The target was a putative inosine monophosphate dehydrogenase-related protein of the CBS domain family, from Flavobacteriia. Its site spanned loops, helical segments and a strand position, mixing hydrophobic side chains with acidic and other polar ones.

Target sequence: MGIKNFMGKRETAANVPQKFQVKDFMTRKLITFSPDQGITEVMDILLKQRITGGPVVDANNQLVGIISDTDLMHVIGESRYHNMPVGNRLVSDYMSLQPATIDEEADIFDAAARFLKTGHRRFPVTSEGKLIGQISRMDVIIAATKLKGDQWR

Starting minibinder, 90 residues: MKIKLEQGKPEVLQAKNGKFVVFIRKEEGGKLRIVVVWQEKLTKLQKELIKFLEKEAKEGKILMKRPNRIVFIVKDTEEVKKRIEEVIEE

Backbone model:
Amino acid sequence: MGIKNFMGKRETAANVPQKFQVKDFMTRKLITFSPDQGITEVMDILLKQRITGGPVVDANNQLVGIISDTDLMHVIGESRYHNMPVGNRLVSDYMSLQPATIDEEADIFDAAARFLKTGHRRFPVTSEGKLIGQISRMDVIIAATKLKGDQWR
Amino acid sequence: MKIKLEQGKPEVLQAKNGKFVVFIRKEEGGKLRIVVVWQEKLTKLQKELIKFLEKEAKEGKILMKRPNRIVFIVKDTEEVKKRIEEVIEE
């Protein structure tokens, strides 16, 4: 009389857990903006691509900010009140500075904790200031669906 | 830290702590568009720069003024650029 079922599971206990890092799940193909880009072009891009915003990079792909639908509310609200044309308004006039970023080597659980703590919907991922990707809550959920069974049960 | 501007290409200047940033681009008519953005209490020199730019912009040439952001249109002069460089480099 033995308990063989337990022995099988003990034999797998020596396996090293798979690393789940931000760089392994982040979105690498990003829609980005430049500081000198016109705000009306940005509006068109957000609508056509069905996105709420994106990172702003300079000519060297250094991350300098984020432009979002929240920022565009300032453009729209100002234009309606004054009936002023938006054609001369630039991303640099409205973008947010110093977006919170996440390290490419951070694990997915650290990313989830940051999403909970900050309420952000996404984080740019940088390497030495250059934009290399973006991690979203959905990316973290996707990563979680690939965890081994006992981490979910 | 010398400002060199090409038409349609903004220059980005950041104080060492990243909490005070100036964007500068050429505008039509020999003018500059200057965006000043900050995230913490301004230093004396930073406040002096903003007061200088308010004078240079004259009434009607401050395109936006929010608690932590101001957009100016000013004449493209070496004095304007030097003042910005001095504050950023400090």

All structures and binding outcomes here were computed, and none was measured.

At the start, the binder met the target mainly through its strands. Its Val21 and Val37 rested against target Leu97, its Phe23 against target Ser92 and Met95, and its Arg33 and Arg69 against target Asp93. Each round made one or more replacements in the incumbent, the best design up to that point, and was judged against it.

Round 1 changed binder Val35 to Ile and gave a predicted loss. The valine, on the third strand, had sat against target Ser92 and Asp93. Isoleucine keeps the branched, hydrophobic character but adds a carbon, so there may have been little room to spare. The variant could not be placed reliably on the target, leaving crowding as an inference, and the starting design remained the incumbent.

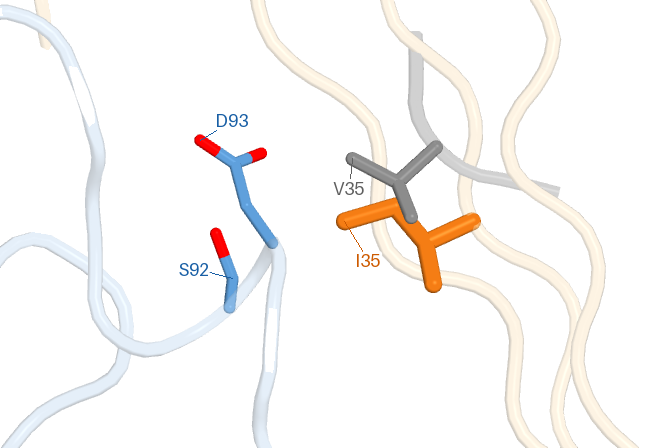
Binder Val35 to Ile, with the old side chain in gray, the new one in orange, and target Ser92 and Asp93 in blue. Dashes in these pictures mark polar contacts in a single prediction; the description keeps to bonds found in a majority of the models.

Round 2 combined binder Pro10 to Phe, Arg66 to Asp and Arg69 to Met, and the result was a predicted loss. Pro10, in a loop, had touched target Pro35 and Asp36, while Arg66, on the fourth strand, had hydrogen bonded to target His74. From the fifth strand, Arg69 had hydrogen bonded to the target backbone at Asp93, Tyr94 and Met95. A methionine side chain cannot donate those bonds, and aspartate brought negative charge toward an already acidic site. Either could have hurt, but no dependable pose emerged and the three effects could not be separated.

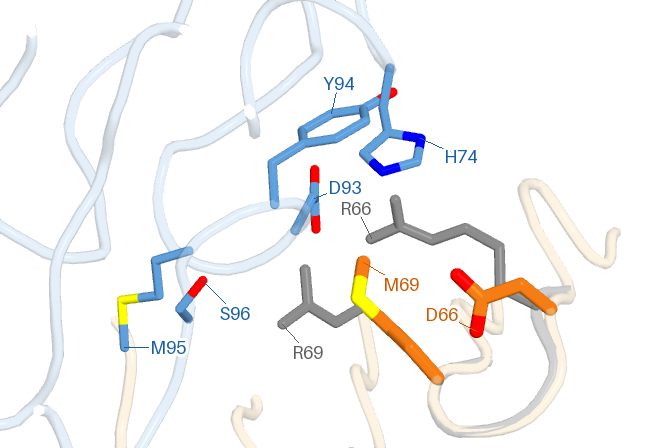
Binder Arg69 to Met and Arg66 to Asp, overlaid near target His74, Asp93, Tyr94 and Met95.

In round 3, binder Gly8 to Asn, Pro10 to His and Val71 to Asp together produced a predicted loss. In the binder loop, Gly8 had grazed target Asp36 and Pro10 had leaned on target Pro35 and Asp36. Val71, on the binder's fifth strand, had lightly touched target Asp93, so an aspartate there could have set two negative charges side by side. The variant's position was too uncertain to check this or to judge the loop replacements.

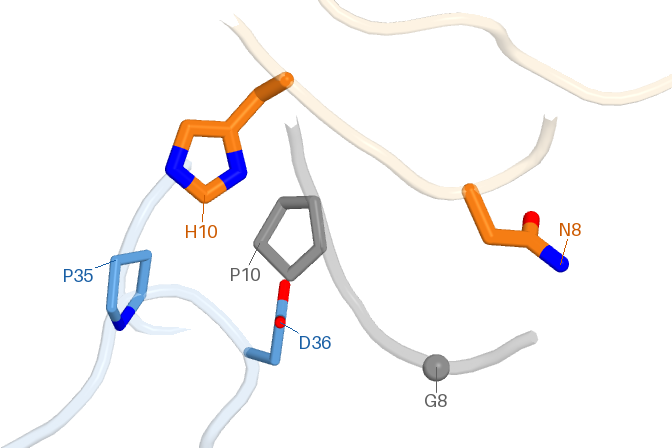
Binder Pro10 to His and Gly8 to Asn, beside target Pro35 and Asp36.

Binder Arg33 to Met, alone in round 4, was a predicted loss. From the third strand, the arginine had formed a salt bridge with target Asp93, hydrogen bonded to the backbone of target Asn88 and lain against target Leu90. Methionine offers a long, flexible chain without the charge or the hydrogen bond donors. No trustworthy complex was obtained, which suggested that hydrophobic contact alone was insufficient at this position.

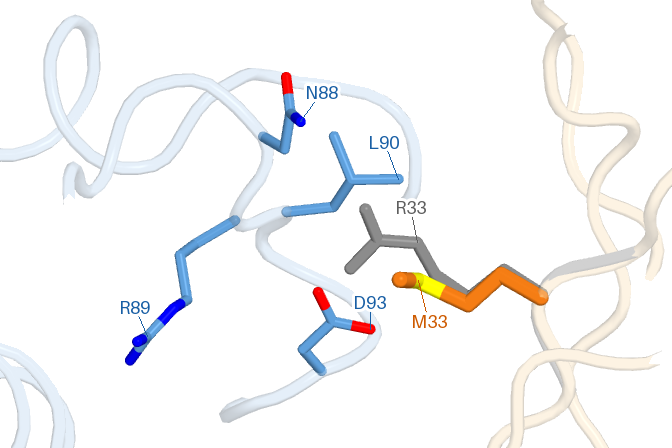
Binder Arg33 to Met, overlaid near target Asn88, Arg89, Leu90 and Asp93.

Round 5 tried binder Phe23 to His, Arg25 to Met and Arg66 to Gln, and a predicted loss followed. On the binder's second strand, Phe23 had covered target Ser92 and Met95, and Arg25 had touched target Leu90. Binder Arg66 had been bonded to target His74. The variant carried a smaller, more polar ring and less positive charge, both plausible costs on this surface, but its placement was unresolved and no single replacement could be blamed. The starting design was kept.

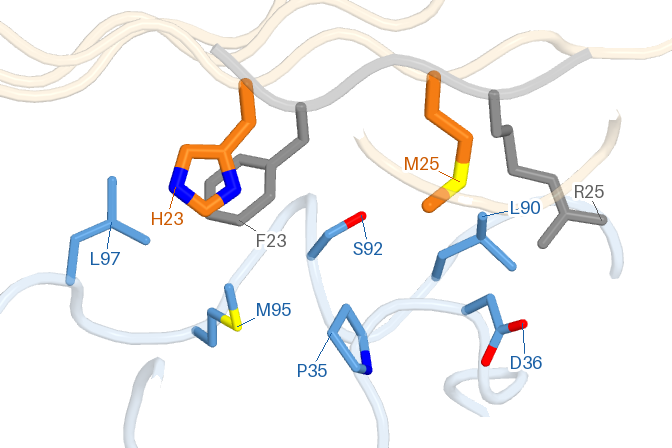
Binder Phe23 to His and Arg25 to Met, with target Pro35, Leu90, Ser92, Met95 and Leu97.

Round 6 paired binder Gly18 to Lys with Gly60 to Glu, for a predicted gain. Both positions lay in loops. Gly18 had only brushed target Gln98, and the lysine made similarly faint contacts with target Gln62, Leu63, Leu97 and Gly129. Position 60 had no persistent contact before or after. The clearer changes were elsewhere: binder Gln39 met target Pro99, and binder Arg66 acquired a salt bridge with target Asp71 and a hydrogen bond to the backbone of target Tyr94. Replacing flexible glycines may have steadied the loops, though the direct contacts did not explain the result. Both replacements were carried forward.

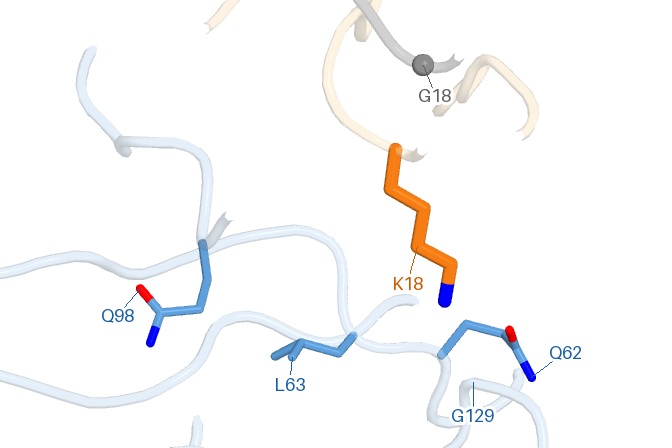
Binder Gly18 to Lys, with target Gln62, Leu63, Gln98 and Gly129.

In round 7, binder Met64 to Ser came out as a predicted loss. In the incumbent, this fourth-strand methionine lay against target Glu78. Serine hydrogen bonded to the same glutamate, but nearby binder Arg66 lost its salt bridge with target Asp71 and its bond to the backbone of target Tyr94. The new polar contact apparently did not make up for those interactions and the longer side chain's packing, and methionine stayed.

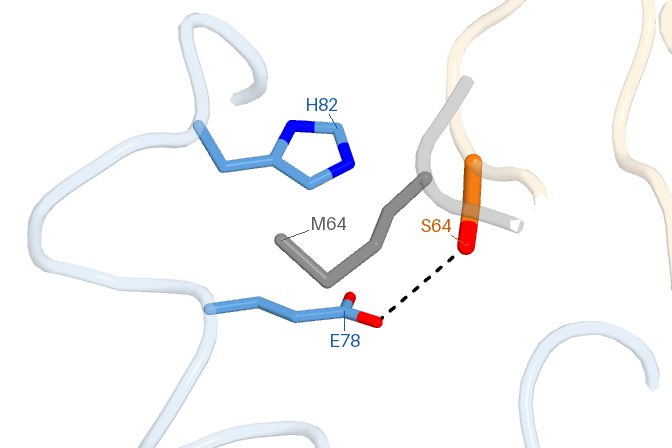
Binder Met64 to Ser, near target Glu78 and His82.

Round 8, binder Gln14 to Glu, brought a large predicted loss. The glutamine, on the first strand, had rested on target Val64, whereas the variant had no well-defined binding position. Glutamate is almost the same shape but is negatively charged and lacks the amide's hydrogen bond donor. That pointed to chemistry more than size, perhaps repulsion from the site's acidic residues.

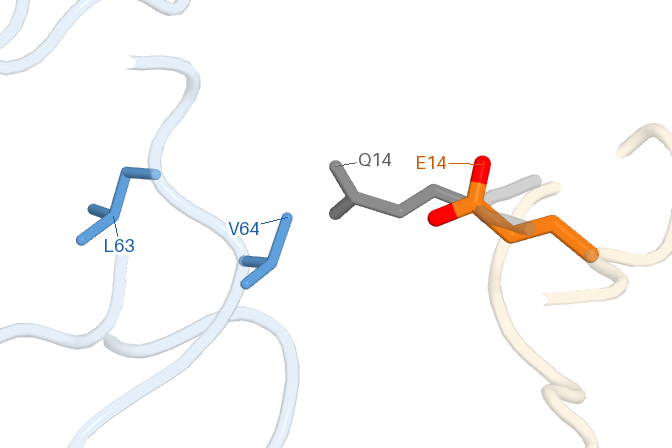
Binder Gln14 to Glu, beside target Leu63 and Val64.

Binder Val37 to Pro in round 9 also gave a large predicted loss. The valine had made hydrophobic contact with target Leu97 from the third strand. Proline has no backbone amide hydrogen and fits poorly within a sheet, so it probably disturbed the strand as well as that contact. There was no reliable complex in which to confirm this.

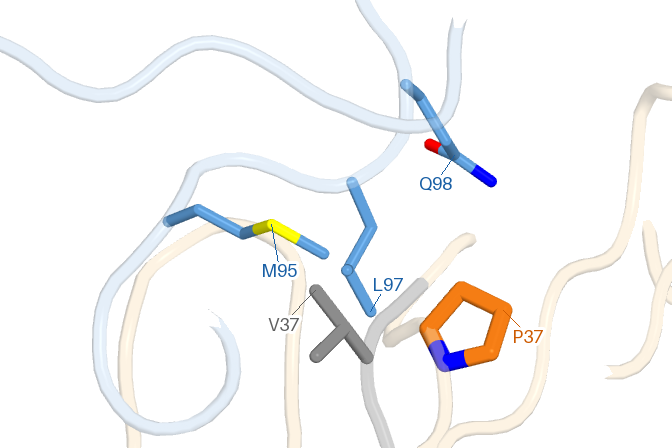
Binder Val37 to Pro, with target Met95, Leu97 and Gln98.

Round 10 grouped binder Lys19 to His, Trp38 to Ala and Arg66 to Glu, and the predicted loss was large. Lys19, in a loop, had contacted target Pro99. Trp38, on the third strand, had hardly reached target Leu97, though its bulk may have supported the binder's own fold. Arg66 had engaged target Asp71, His74 and Tyr94, and glutamate would be expected to repel that aspartate. With the variant's placement uncertain, these remained competing explanations.

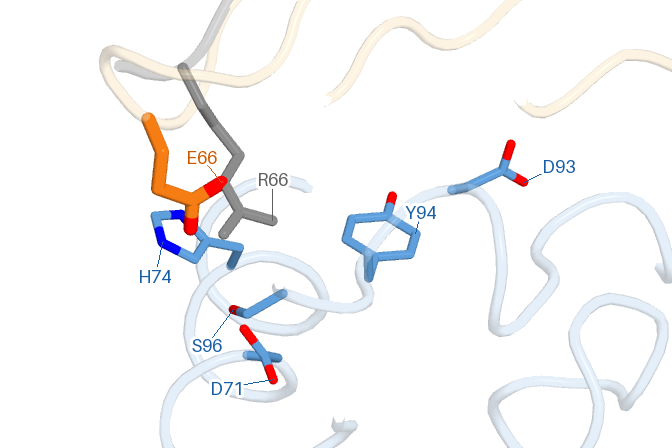
Binder Arg66 to Glu, overlaid near target Asp71, His74, Asp93 and Tyr94.

Round 11 changed only binder Phe23 to Glu, at a large predicted loss. The ring had spanned target Pro35, Ser92 and Met95, a largely nonpolar patch. Burying a carboxylate there would cost it its surrounding water with little in return, a likely reason that no convincing pose was found. The round 6 design remained the incumbent.

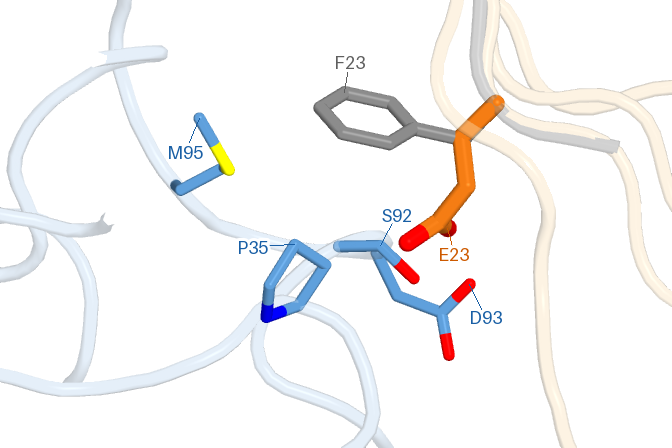
Binder Phe23 to Glu, overlaid near target Pro35, Ser92, Asp93 and Met95.

Round 12, binder Gln14 to Arg, brought a large predicted gain. Where glutamine had rested on target Val64, arginine hydrogen bonded to the backbone of target Leu97, and the binder shifted on the site. Binder Lys18 gained a backbone hydrogen bond to target Gln98, binder Val21 reached that same residue, and binder Phe23 met target Leu97. In exchange, binder Pro10 left target Asp36 and binder Gln39 left target Leu97. Set beside the glutamate result, this suggested that position 14 suited a long, positively charged hydrogen bond donor. The variant became the incumbent.

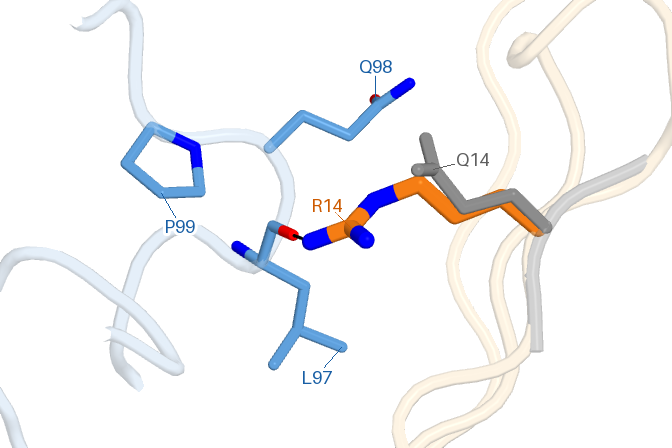
Binder Gln14 to Arg, overlaid near target Leu97, Gln98 and Pro99.

In round 13, binder Val21 to Ile, Gln39 to Asp and Met64 to Lys led to a large predicted loss. On the second strand, Ile21 kept contact with target Leu97 but traded target Gln98 for Val64. Loop residue Gln39 had hydrogen bonded to target Gln98, while the aspartate merely skimmed target Leu97 and Pro99. Met64 had by then been lying on target Asp93 and Tyr94, and lysine found no lasting contact. The binder moved, losing the backbone hydrogen bonds involving its Arg14 and Lys18. New contacts at its Pro10 apparently did not compensate, although the cause could not be traced to one replacement.

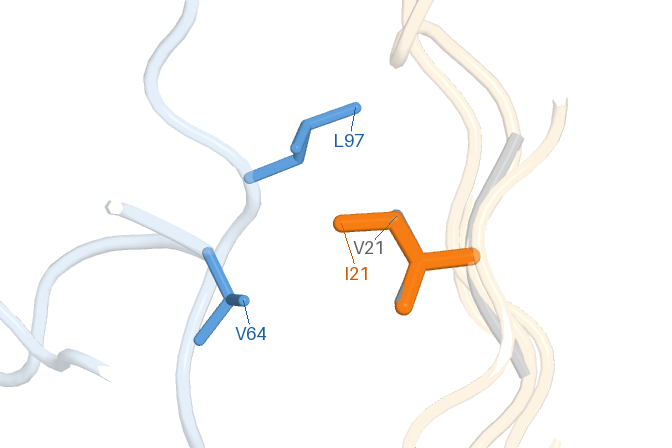
Binder Val21 to Ile, overlaid near target Val64 and Leu97.

Round 14 combined binder Pro10 to Met, Val35 to Ala and Phe72 to Leu, yielding a predicted gain. Pro10 had been touching target Asp58, and methionine instead lay across target Pro35 and Asp36. Val35 had been against target Leu97, while the smaller alanine just reached target Ser92 and Asp93. Position 72, on the fifth strand, made no sustained target contact in either form. Binder Arg14 moved its backbone partner from target Leu97 to Leu63, binder Phe23 exchanged target Leu97 for Val64, and binder Val12 gained target Asp58. A flexible methionine and less bulk at position 35 may have improved the fit, but neither was tested alone. All three replacements entered the incumbent.

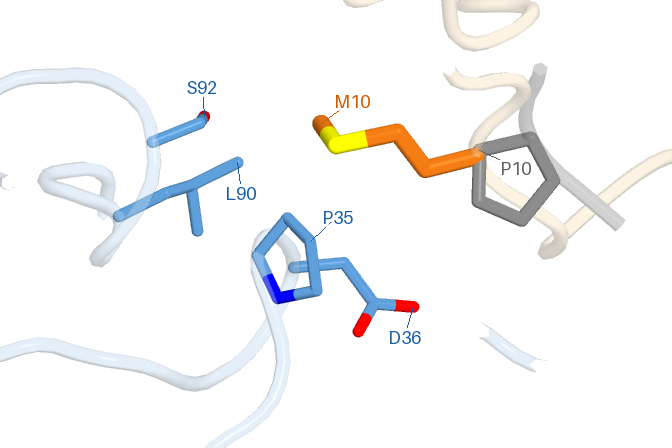
Binder Pro10 to Met, overlaid near target Pro35, Asp36, Leu90 and Ser92.

Binder Arg66 to Ile, in round 15, registered a predicted loss. The arginine had lain along target His74, whereas the shorter isoleucine only grazed target Glu78. Binder Phe23 also lost target Val64. Contacts appeared elsewhere, including hydrogen bonds from binder Gln39 and Arg69 to the target backbone, so the contacts explained the outcome only partly. Arginine's reach and charge seemed useful here, and it was retained.

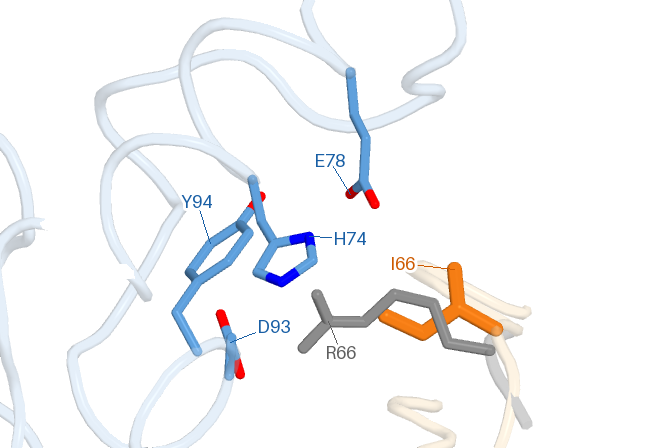
Binder Arg66 to Ile, with target His74, Glu78, Asp93 and Tyr94.

Round 16 introduced binder Val12 to Asn, Arg14 to Gln and Arg33 to Phe, with a large predicted loss. Val12, on the first strand, had contacted target Asp58 and Val64, and Arg14 had bonded to the backbone of target Leu63. Arg33 had still held its bonds to target Asn88 and Asp93, which phenylalanine cannot form. The variant could not be positioned with confidence. Removing either arginine had looked costly in earlier comparisons, but each replacement's share here was unknown.

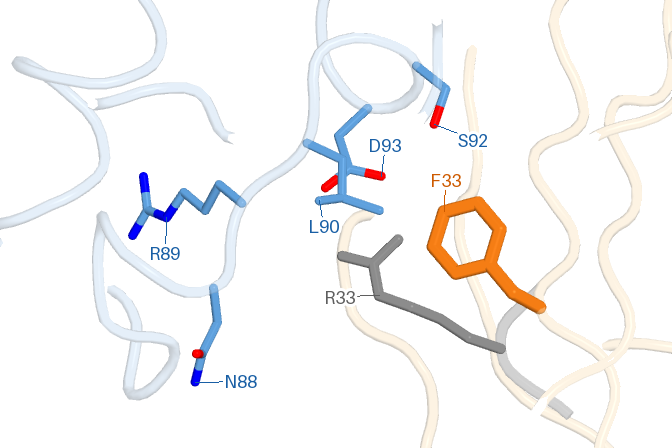
Binder Arg33 to Phe, with target Asn88, Leu90, Ser92 and Asp93.

The best design overall was that of round 14, a large predicted gain over the start, with a confidently modelled interface. It carried Pro10 to Met, Gln14 to Arg, Gly18 to Lys, Val35 to Ala, Gly60 to Glu and Phe72 to Leu.

Final sequence: MKIKLEQGKMEVLRAKNKKFVVFIRKEEGGKLRIAVVWQEKLTKLQKELIKFLEKEAKEEKILMKRPNRIVLIVKDTEEVKKRIEEVIEE

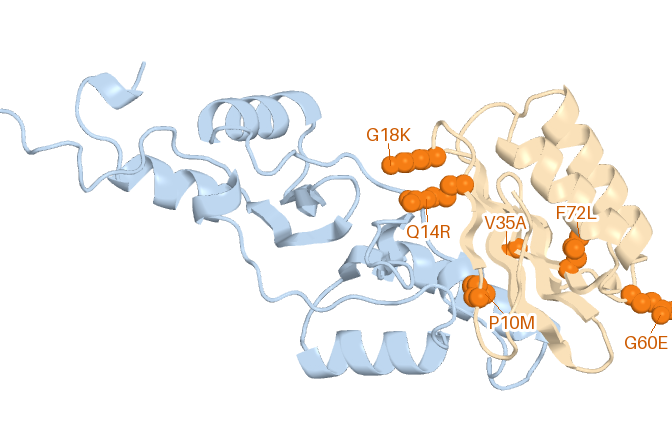
The whole final complex, with the target in pale blue, the binder in pale orange and the side chains that differ from the start as orange spheres.

The predictions favored a binder sheet that combined hydrophobic packing with arginines reaching the target's backbone and polar side chains. Binder Arg14, the only replacement to give a gain by itself, ended up bonded to the backbone of target Leu63. Binder Arg33 linked target Asn88 and Asp93, and binder Arg66 lay against target His74. Binder Arg69 bonded to the backbone of target Asp93 and Met95, though it was never replaced alone.

For packing, the favored binder had an aromatic Phe23 over target Pro35, Val64, Ser92 and Met95, valines at 21 and 37 against target Leu97, and a long nonpolar Met64 on target Asp93 and Tyr94. Its Met10, Val12, Lys18, Gln39 and Val71 extended the interface, with less direct evidence for each. The predictions argued against acidic residues at binder positions 14 and 23, and probably 66, against trading Arg33 or Arg66 for a nonpolar side chain, and against serine at 64, extra bulk at 35 or proline at 37.